Antibody Fv variants against an anti-sigma factor antagonist

The target is the anti-sigma factor antagonist from Amycolatopsis: MTDYRAPASDPPRSTRRFVSPLDISITASAIDTVVTVSGEIDLSVSDDLRKAFDEELRFKPGVLIADLSAVTFCDSSGFTVFVQTRANAEEAGVPFILVTQERALLRPMSLLGLDAVLTVHPTLDSARDVLTR

Starting Fv, with heavy (H:) and light (L:) chains each numbered sequentially: VH: QVQLVQSGAEVKKPGSSVKVSCKASGGTSNVYIIHWVRQAPGQGLEWIGRILMILEGANYNQKFKGRATITADKSTSTAYMELSSLRSEDTAVYYCARQDLGKGLQLPYWGQGTLVTVSS VL: QIQLTQSPSSLSASVGDRVTITCSASSSVDAMYWYQQKPGKAPKAWIYYTSKLESGVPSRFSGSGSGTDYTLTISSLQPEDFATYYCQQSNSNSVTFGGGTKVEIK

Here is the predicted structure of the unmutated complex.
Amino acid sequence: MTDYRAPASDPPRSTRRFVSPLDISITASAIDTVVTVSGEIDLSVSDDLRKAFDEELRFKPGVLIADLSAVTFCDSSGFTVFVQTRANAEEAGVPFILVTQERALLRPMSLLGLDAVLTVHPTLDSARDVLTR
Amino acid sequence: QVQLVQSGAEVKKPGSSVKVSCKASGGTSNVYIIHWVRQAPGQGLEWIGRILMILEGANYNQKFKGRATITADKSTSTAYMELSSLRSEDTAVYYCARQDLGKGLQLPYWGQGTLVTVSS
Amino acid sequence: QIQLTQSPSSLSASVGDRVTITCSASSSVDAMYWYQQKPGKAPKAWIYYTSKLESGVPSRFSGSGSGTDYTLTISSLQPEDFATYYCQQSNSNSVTFGGGTKVEIK
């Protein structure tokens, strides 16, 4: 499975997909990058997810957003990827934001103490407002 | 295998501070949490706080807010716990314990403990 | 903050006895974790997710419970089981231990 990222002068956002047990869709612009994930996150797909975030951070977007609104389950391997990405994003000077309202994700984050270190917004629109100063 | 090695025993006067170190080695991930737990002589286990090493973000038991400071040096994989304004009831063995995200909420790995004695 | 109350605080039992230790939480928790500690030693992880035995823990140990009430049971006490047992929970960004139950030889 391979993706193509369009040049910086695109009028619409560029999009690419990873095809695996996990559906990953990336919409990137010069200002923000949204990684949209659907399905269940576990060890079988966590490496693919990590690679997607690492690649998008190389472009140093104004904000990197993980849209998890269609994710119904996430185990410790997925949360490890989000924490690693948060650390890598900080080193790159890139804000990293998760989007979800799903209790199956929010509850484990709280129990693990990750809600103190991961930024979570309920909607994609709310997450994009980080760019509004 | 995961190892946690703590700094040596300390004798302190009331009103002073102590800083205990915990060096972590081994394991398969750089994403882990170090907890600090103390045990006064003949008493139970009391949680002080924790730190997510890779981001250096700490959380505290409300009882210790204002007195405990938990920090990390991720380049040396070392966590620190500093307790200020010491008093005799702070005499205890101070443990660090490691939580890997894959083990749920348990603390499978413990340091050897550091005895801190507060006496005049 | 959730408080854990262990009962009994201590007990005396003979080899071969069935021993039951309870841990009551002040409000509902998702799971309970148990530790064994011997004098002069750090605690050892013993039972996780309420009922699952850590590697190397003998099958005579079991854990059960839900909500606010949890138990650790030793079906036939052995000499190496004389220790103090602690329950532990994590909820709302805090960690709480029970007061401990010391299991002593009769």
């Amino acid at each position: 499975m391979t993706d193509y990222r369009a040049p910086a002068s695109d009028p619409p956002r560029s999009t690419r997909r990873f095809v695996s047990p996990l559906d990953i869709s990336i919409t990137a612009s010069a200002i923000d990058t949204v990684v949209t994930v659907s399905g269940e996150i576990d060890l079988s797909v966590s490496d693919d997810l990590r690679k997607a975030f690492d690649e998008e951070l190389r472009f140093k977007p104004g904000v990197l957003i993980a849209d998890l609104s269609a994710v119904t389950f996430c185990d410790s391997s997925g949360f490890t990827v989000f924490v690693q990405t948060r650390a890598n994003a900080e080193e790159a000077g890139v804000p990293f934001i998760l989007v979800t309202q799903e209790r199956a994700l929010l509850r484990p984050m709280s129990l693990l103490g990750l809600d103190a270190v991961l930024t979570v917004h309920p909607t994609l629109d709310s997450a994009r407002d980080v760019l509004t100063r | 295998q995961v190892q946690l090695v703590q700094s040596g025993a300390e004798v302190k006067k009331p009103g002073s501070s102590v800083k205990v170190s915990c060096k972590a080695s081994g394991g398969t991930s750089n994403v882990y949490i170090i907890h600090w737990v103390r045990q006064a002589p003949g008493q139970g286990l009391e949680w002080i706080g924790r730190i997510l090493m890779i981001l250096e973000g700490a959380n505290y038991n409300q009882k210790f807010k204002g007195r405990a400071t938990i920090t990390a040096d991720k380049s040396t994989s070392t966590a620190y716990m500093e307790l200020s304004s010491l008093r005799s009831e702070d005499t205890a063995v101070y443990y660090c314990a490691r939580q890997d995200l894959g083990k749920g909420l348990q603390l499978p790995y413990w340091g050897q403990g550091t005895l801190v004695t507060v006496s005049s | 903050q959730i408080q854990l109350t262990q009962s009994p605080s201590s007990l005396s039992a003979s080899v071969g006895d069935r021993v039951t230790i309870t841990c009551s939480a002040s409000s509902s928790v998702d799971a309970m974790y148990w530790y064994q500690q011997k004098p002069g030693k750090a605690p050892k992880a013993w039972i996780y997710y309420t009922s699952k035995l850590e590697s190397g823990v003998p099958s005579r140990f079991s854990g059960s419970g839900s909500g606010t009430d949890y138990t650790l049971t030793i079906s036939s006490l052995q000499p190496e089981d004389f220790a103090t047992y602690y329950c532990q929970q994590s909820n709302s960004n805090s960690v709480t231990f029970g007061g401990g139950t010391k299991v002593e030889i009769k």

All structures and binding outcomes here come from computation, and none has been measured.

In round 1, introducing H:Val31Trp into the binder sharply lowers its predicted affinity for the target. The valine in CDR-H1 rests against a target helix at Thr80, Val83 and Gln84, whereas the tryptophan variant cannot be placed reliably. The indole is probably too bulky for this spot, and valine stays.

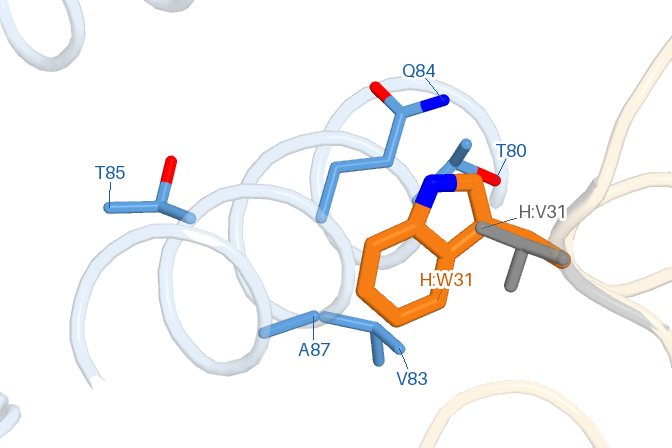
H:Val31Trp overlaid on the parent's pose, with the old side chain gray, the new one orange, and target Thr80, Val83, Gln84, Thr85 and Ala87 blue. Only one of the repeated predictions is pictured each time, with dashes for its possible hydrogen bonds; the text goes by what most predictions agree on, which may be fewer bonds.

In round 2, the H:Gly104Val mutation leaves predicted affinity about the same. This CDR-H3 glycine only grazes target Leu112, and valine makes fuller contact with it. There seems to be room for a side chain, but the added hydrophobic contact brings no evident gain and is not kept.

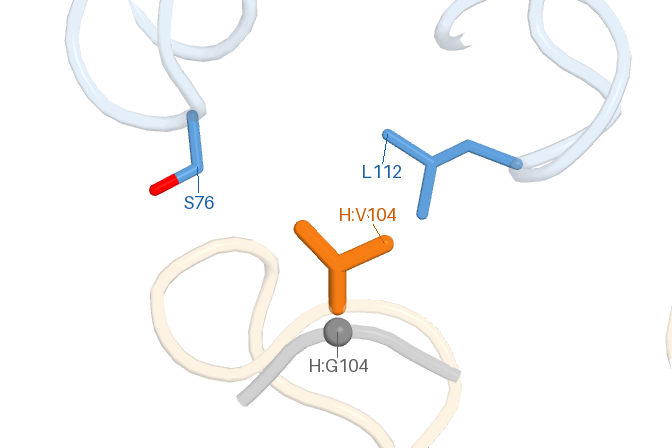
H:Gly104Val with target Ser76 and Leu112.

When H:Leu52Phe, H:Leu101His and L:Asn91Tyr enter the parent sequence in round 3, modelled binding declines steeply. In the parent, H:Leu52 in CDR-H2 meets target Val117, H:Leu101 in CDR-H3 meets target Phe79, and L:Asn91 in CDR-L3 brushes target Leu111. The variant has no dependable bound structure. Added bulk or polarity may disturb these hydrophobic contacts, though no single mutation can be blamed. All are dropped.

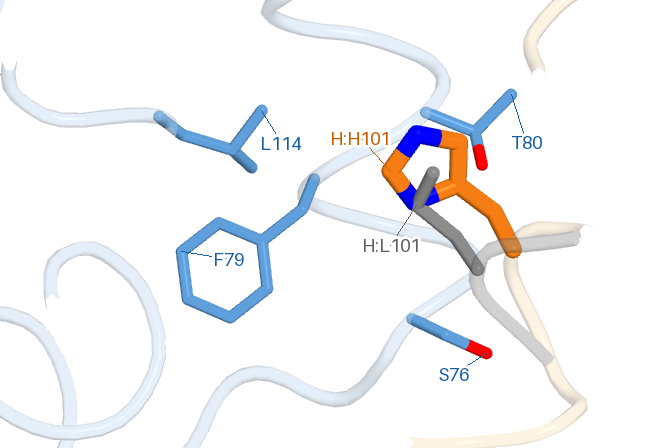
H:Leu101His overlaid on the parent's pose, with target Ser76, Phe79, Thr80 and Leu114.

Predicted binding after H:Ile54Glu, H:Leu55Val and L:Asn91Phe in round 4 is reduced. In CDR-H2, the glutamate keeps isoleucine's contact with target Ala87 and adds Val83, while the valine retains leucine's target partners Arg86, Ala87 and Val117. The phenylalanine only skims target Arg107 and Leu111. Since the contacts persist, the cost may lie in placing a charge against nonpolar side chains. The parent sequence stands.

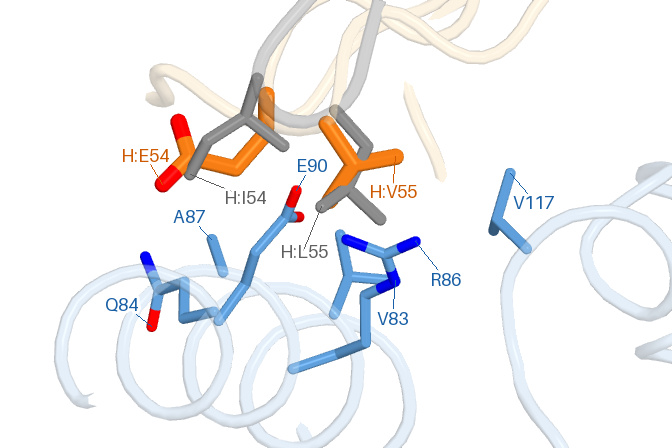
H:Leu55Val and H:Ile54Glu with target Val83, Arg86, Ala87 and Val117.

With H:Leu52Gly, L:Asp30Lys and L:Ser90Arg made in round 5, recognition of the target is expected to deteriorate severely. No convincing complex emerges. Glycine removes the side chain that lies against target Val117, and lysine puts a positive charge where the CDR-L1 aspartate forms a salt bridge with target Arg107. Arginine replaces a small CDR-L3 serine beside target Leu111. Any of these could hurt, and none is retained.

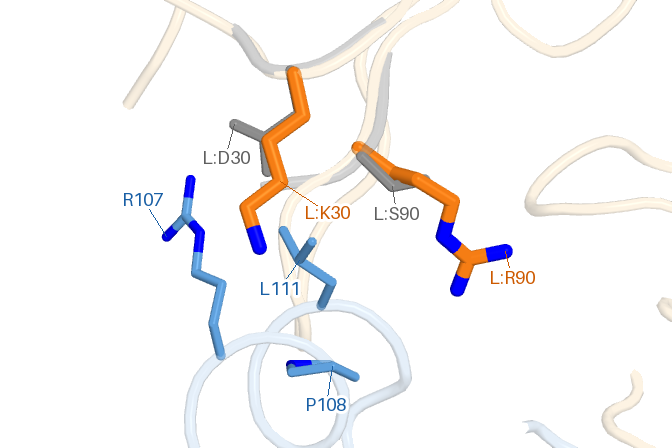
L:Asp30Lys and L:Ser90Arg overlaid on the parent's pose, with target Arg107, Pro108 and Leu111.

In round 6, introducing H:Gly102Asp raises predicted affinity. Glycine and aspartate alike make only glancing contact with target Ser76, so the contacts do not explain the gain. Replacing a flexible glycine may help settle CDR-H3. The mutation joins the parent sequence.

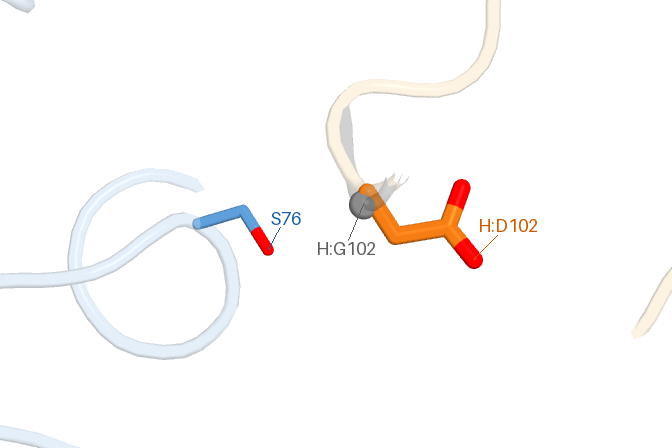
H:Gly102Asp with target Ser76.

In round 7, the H:Asp102Leu and L:Ser90Tyr mutations badly compromise predicted affinity. The leucine now lies against target Ser76 and Ser77, and the tyrosine against target Leu111, but H:Leu101 loses target Phe79. Covering polar serines with leucine may be a poor trade for that hydrophobic contact, or the tyrosine may crowd the interface. Both are discarded.

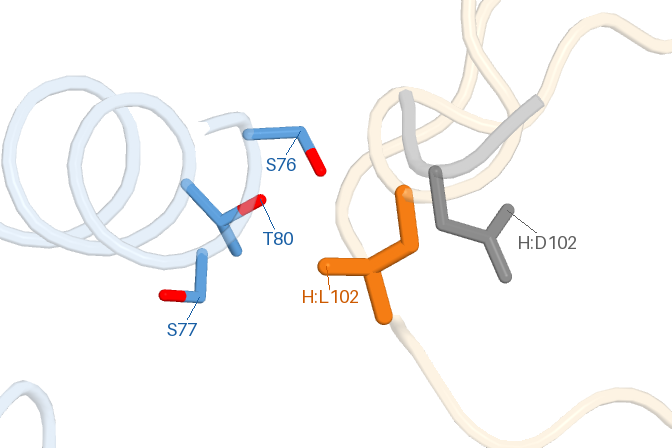
H:Asp102Leu with target Ser76, Ser77 and Thr80.

When H:Val31Glu is introduced into the parent sequence in round 8, modelled binding falls sharply. Glutamate keeps target Thr80 and Gln84 and even hydrogen bonds to the latter, but gives up Val83. Elsewhere, H:Leu52 picks up target Val83, and H:Leu101 exchanges target Phe79 for Val83 and Leu114. Together with the tryptophan result, this suggests that the site prefers a compact nonpolar residue. Valine remains.

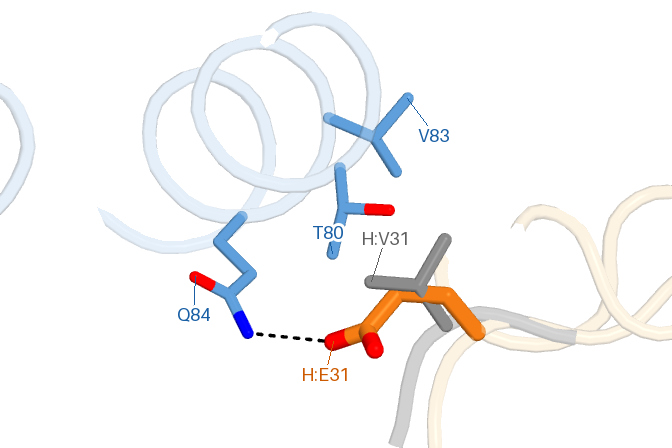
H:Val31Glu with target Thr80, Val83 and Gln84.

Computed binding after H:Gly57Ala and L:Asp30Glu in round 9 is improved. The CDR-H2 alanine just reaches target Val117, where glycine has no lasting contact. The longer glutamate preserves the salt bridge to target Arg107 and also lies along Arg107 and Leu111, while H:Ile54 gains target Gln84. The extra reach plausibly helps, although the two effects are not separated. Both mutations carry forward.

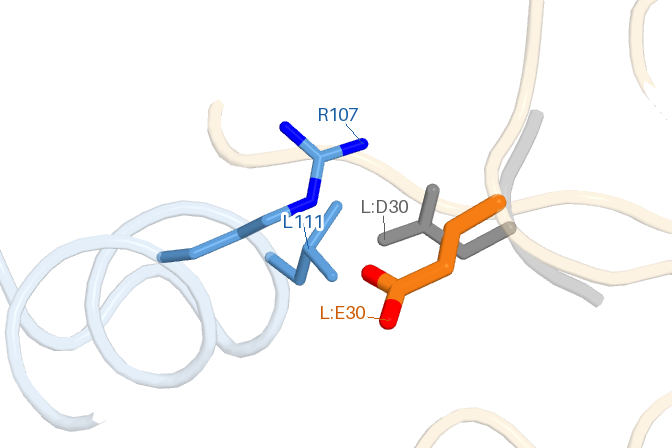
L:Asp30Glu with target Arg107 and Leu111.

With H:Glu56Val and L:Asn93Tyr made in round 10, recognition is expected to continue essentially unaltered. These positions, in CDR-H2 and CDR-L3, have no consistent contact with the target before or after, which likely explains their tolerance. Neither mutation is adopted.

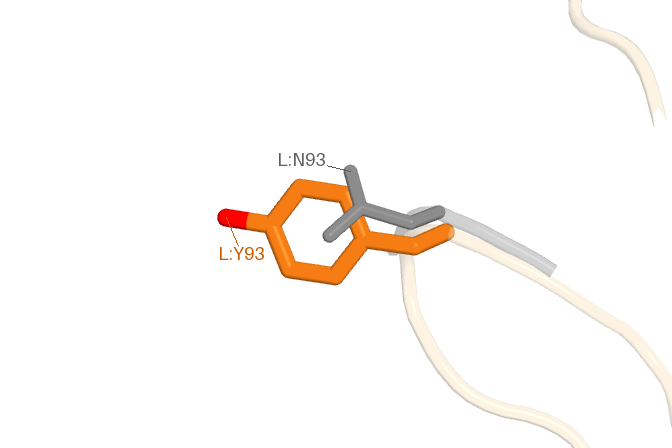
L:Asn93Tyr, with no target residue near enough to draw.

In round 11, introducing H:Leu52Lys, H:Asp102Asn and H:Leu105Phe greatly lowers predicted affinity. The variant finds no reliable placement. Lysine brings a charge to the hydrophobic contact with target Val117, and asparagine removes one near target Ser76. Phenylalanine enlarges a CDR-H3 residue already seated on target Leu111 and Leu112. Their individual costs are unresolved, and the set is dropped.

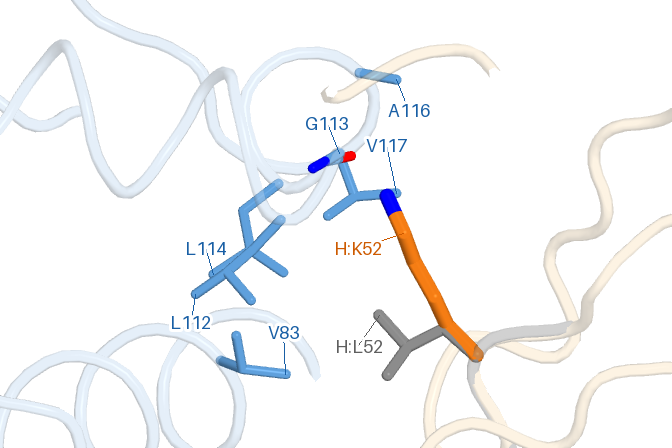
H:Leu52Lys overlaid on the parent's pose, with target Val83, Leu112, Leu114 and Val117.

In round 12, the H:Ile54Gln mutation compromises predicted affinity. Isoleucine touches target Gln84 and Ala87, while glutamine touches Val83 and Ala87, and H:Leu55 also gains target Val83. As with glutamate in round 4, a polar end group seems less suited to this largely nonpolar patch of helix. Isoleucine stays.

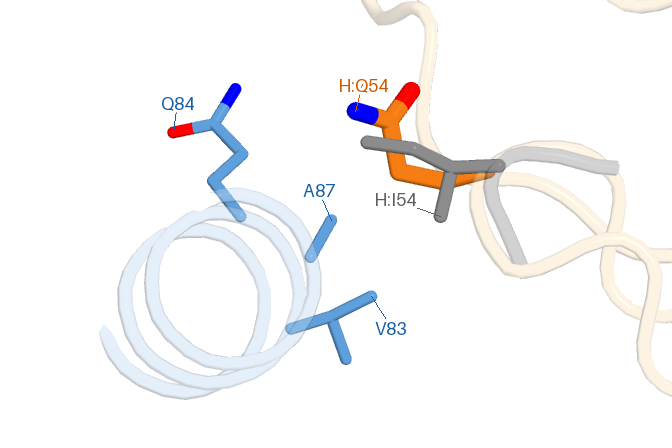
H:Ile54Gln with target Val83, Gln84 and Ala87.

When H:Leu107Gly enters the parent sequence in round 13, modelled binding improves. Neither residue at this CDR-H3 position has a stable target contact, so the effect appears indirect. L:Ala31 and L:Tyr49 now close on target Leu111, and L:Ser90 hydrogen bonds to its backbone, while H:Asn30 loses its hydrogen bond to target Gln84. Removing the leucine may let the light chain sit closer to the target. The glycine is kept.

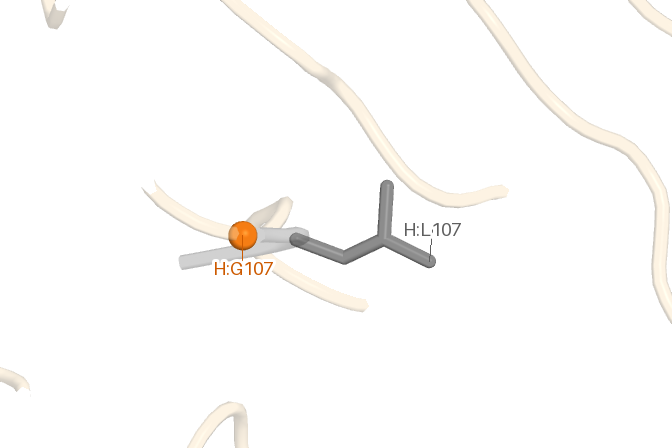
H:Leu107Gly, with no target residue within drawing range.

Predicted binding after H:Asn30Ser, H:Leu101Gln and L:Ser90Trp in round 14 is greatly reduced. No trustworthy bound structure results. The CDR-H1 asparagine only brushes target Gln84 by now, but H:Leu101 lies against target Leu114, a likely mismatch for polar glutamine. Tryptophan replaces the serine that bonds to the backbone of target Leu111 and may not fit there. The causes cannot be separated, and the parent sequence is retained.

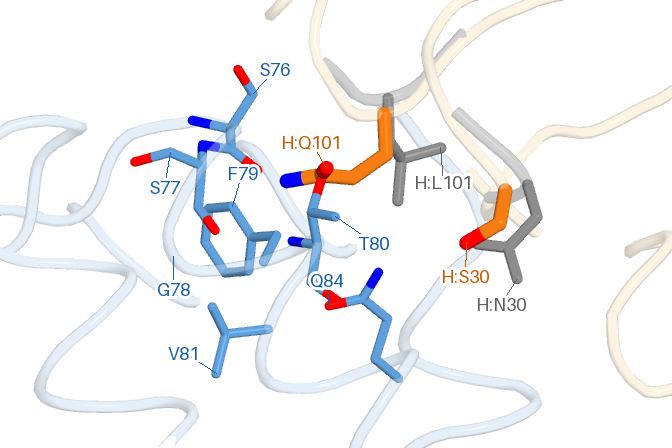
H:Leu101Gln and H:Asn30Ser overlaid on the parent's pose, with target Ser76, Phe79, Thr80 and Gln84.

With H:Leu101Ile, H:Gly104Asp and L:Glu30Tyr made in round 15, recognition is expected to improve. Isoleucine keeps target Leu114 and adds Phe79 and Leu112. The aspartate hydrogen bonds to target Ser76, which glycine only grazes, and H:Asp102 gains a backbone hydrogen bond to the same serine. Tyrosine gives up the salt bridge but spreads across target Arg107, Ser110 and Leu111. Broader packing and new hydrogen bonds may together outweigh the lost charge pair. All three carry forward.

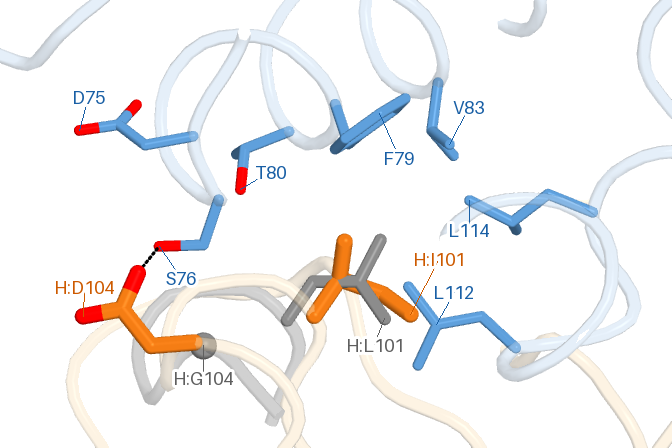
H:Leu101Ile and H:Gly104Asp with target Ser76, Phe79, Leu112 and Leu114.

The best design overall carries H:Gly57Ala, H:Leu101Ile, H:Gly102Asp, H:Gly104Asp, H:Leu107Gly and L:Asp30Tyr. Its interface is modelled with confidence, and it is predicted to bind far better than the start. Its sequence is: VH: QVQLVQSGAEVKKPGSSVKVSCKASGGTSNVYIIHWVRQAPGQGLEWIGRILMILEAANYNQKFKGRATITADKSTSTAYMELSSLRSEDTAVYYCARQDIDKDLQGPYWGQGTLVTVSS VL: QIQLTQSPSSLSASVGDRVTITCSASSSVYAMYWYQQKPGKAPKAWIYYTSKLESGVPSRFSGSGSGTDYTLTISSLQPEDFATYYCQQSNSNSVTFGGGTKVEIK

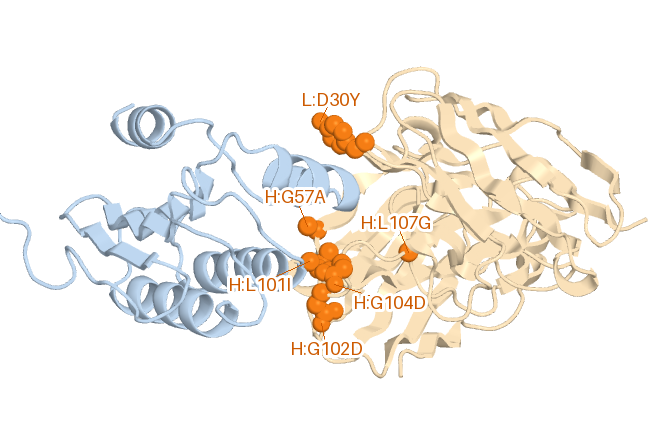
The final complex, with the target pale blue, the binder pale orange, and side chains that differ from the start as orange spheres.

The predictions favor aliphatic side chains on the target's helical surface. H:Val31 covers target Thr80, Val83 and Gln84, while H:Leu52, H:Ile54 and H:Leu55 together cover target Val83, Arg86, Ala87 and Val117. H:Ile101 meets target Phe79, Leu112 and Leu114, and H:Leu105 meets target Pro108, Leu111 and Leu112. The light chain surrounds target Leu111 with L:Tyr30, L:Ala31, L:Tyr49 and the small, hydrogen-bonding L:Ser90.

Polar residues are favored where they have polar partners: H:Asp102 and H:Asp104 at target Ser76, and L:Ser92 at target Ser110 and Asp115. A salt bridge to target Arg107 appears optional, and H:Gly107 seems to help without a direct contact.

The clearest things to avoid are a bulky or acidic replacement for H:Val31 and a polar one for H:Ile54. On the weaker evidence of combined mutations, the predictions also disfavor replacing H:Leu52, making H:Ile101 polar, enlarging L:Ser90, or setting a positive charge opposite target Arg107.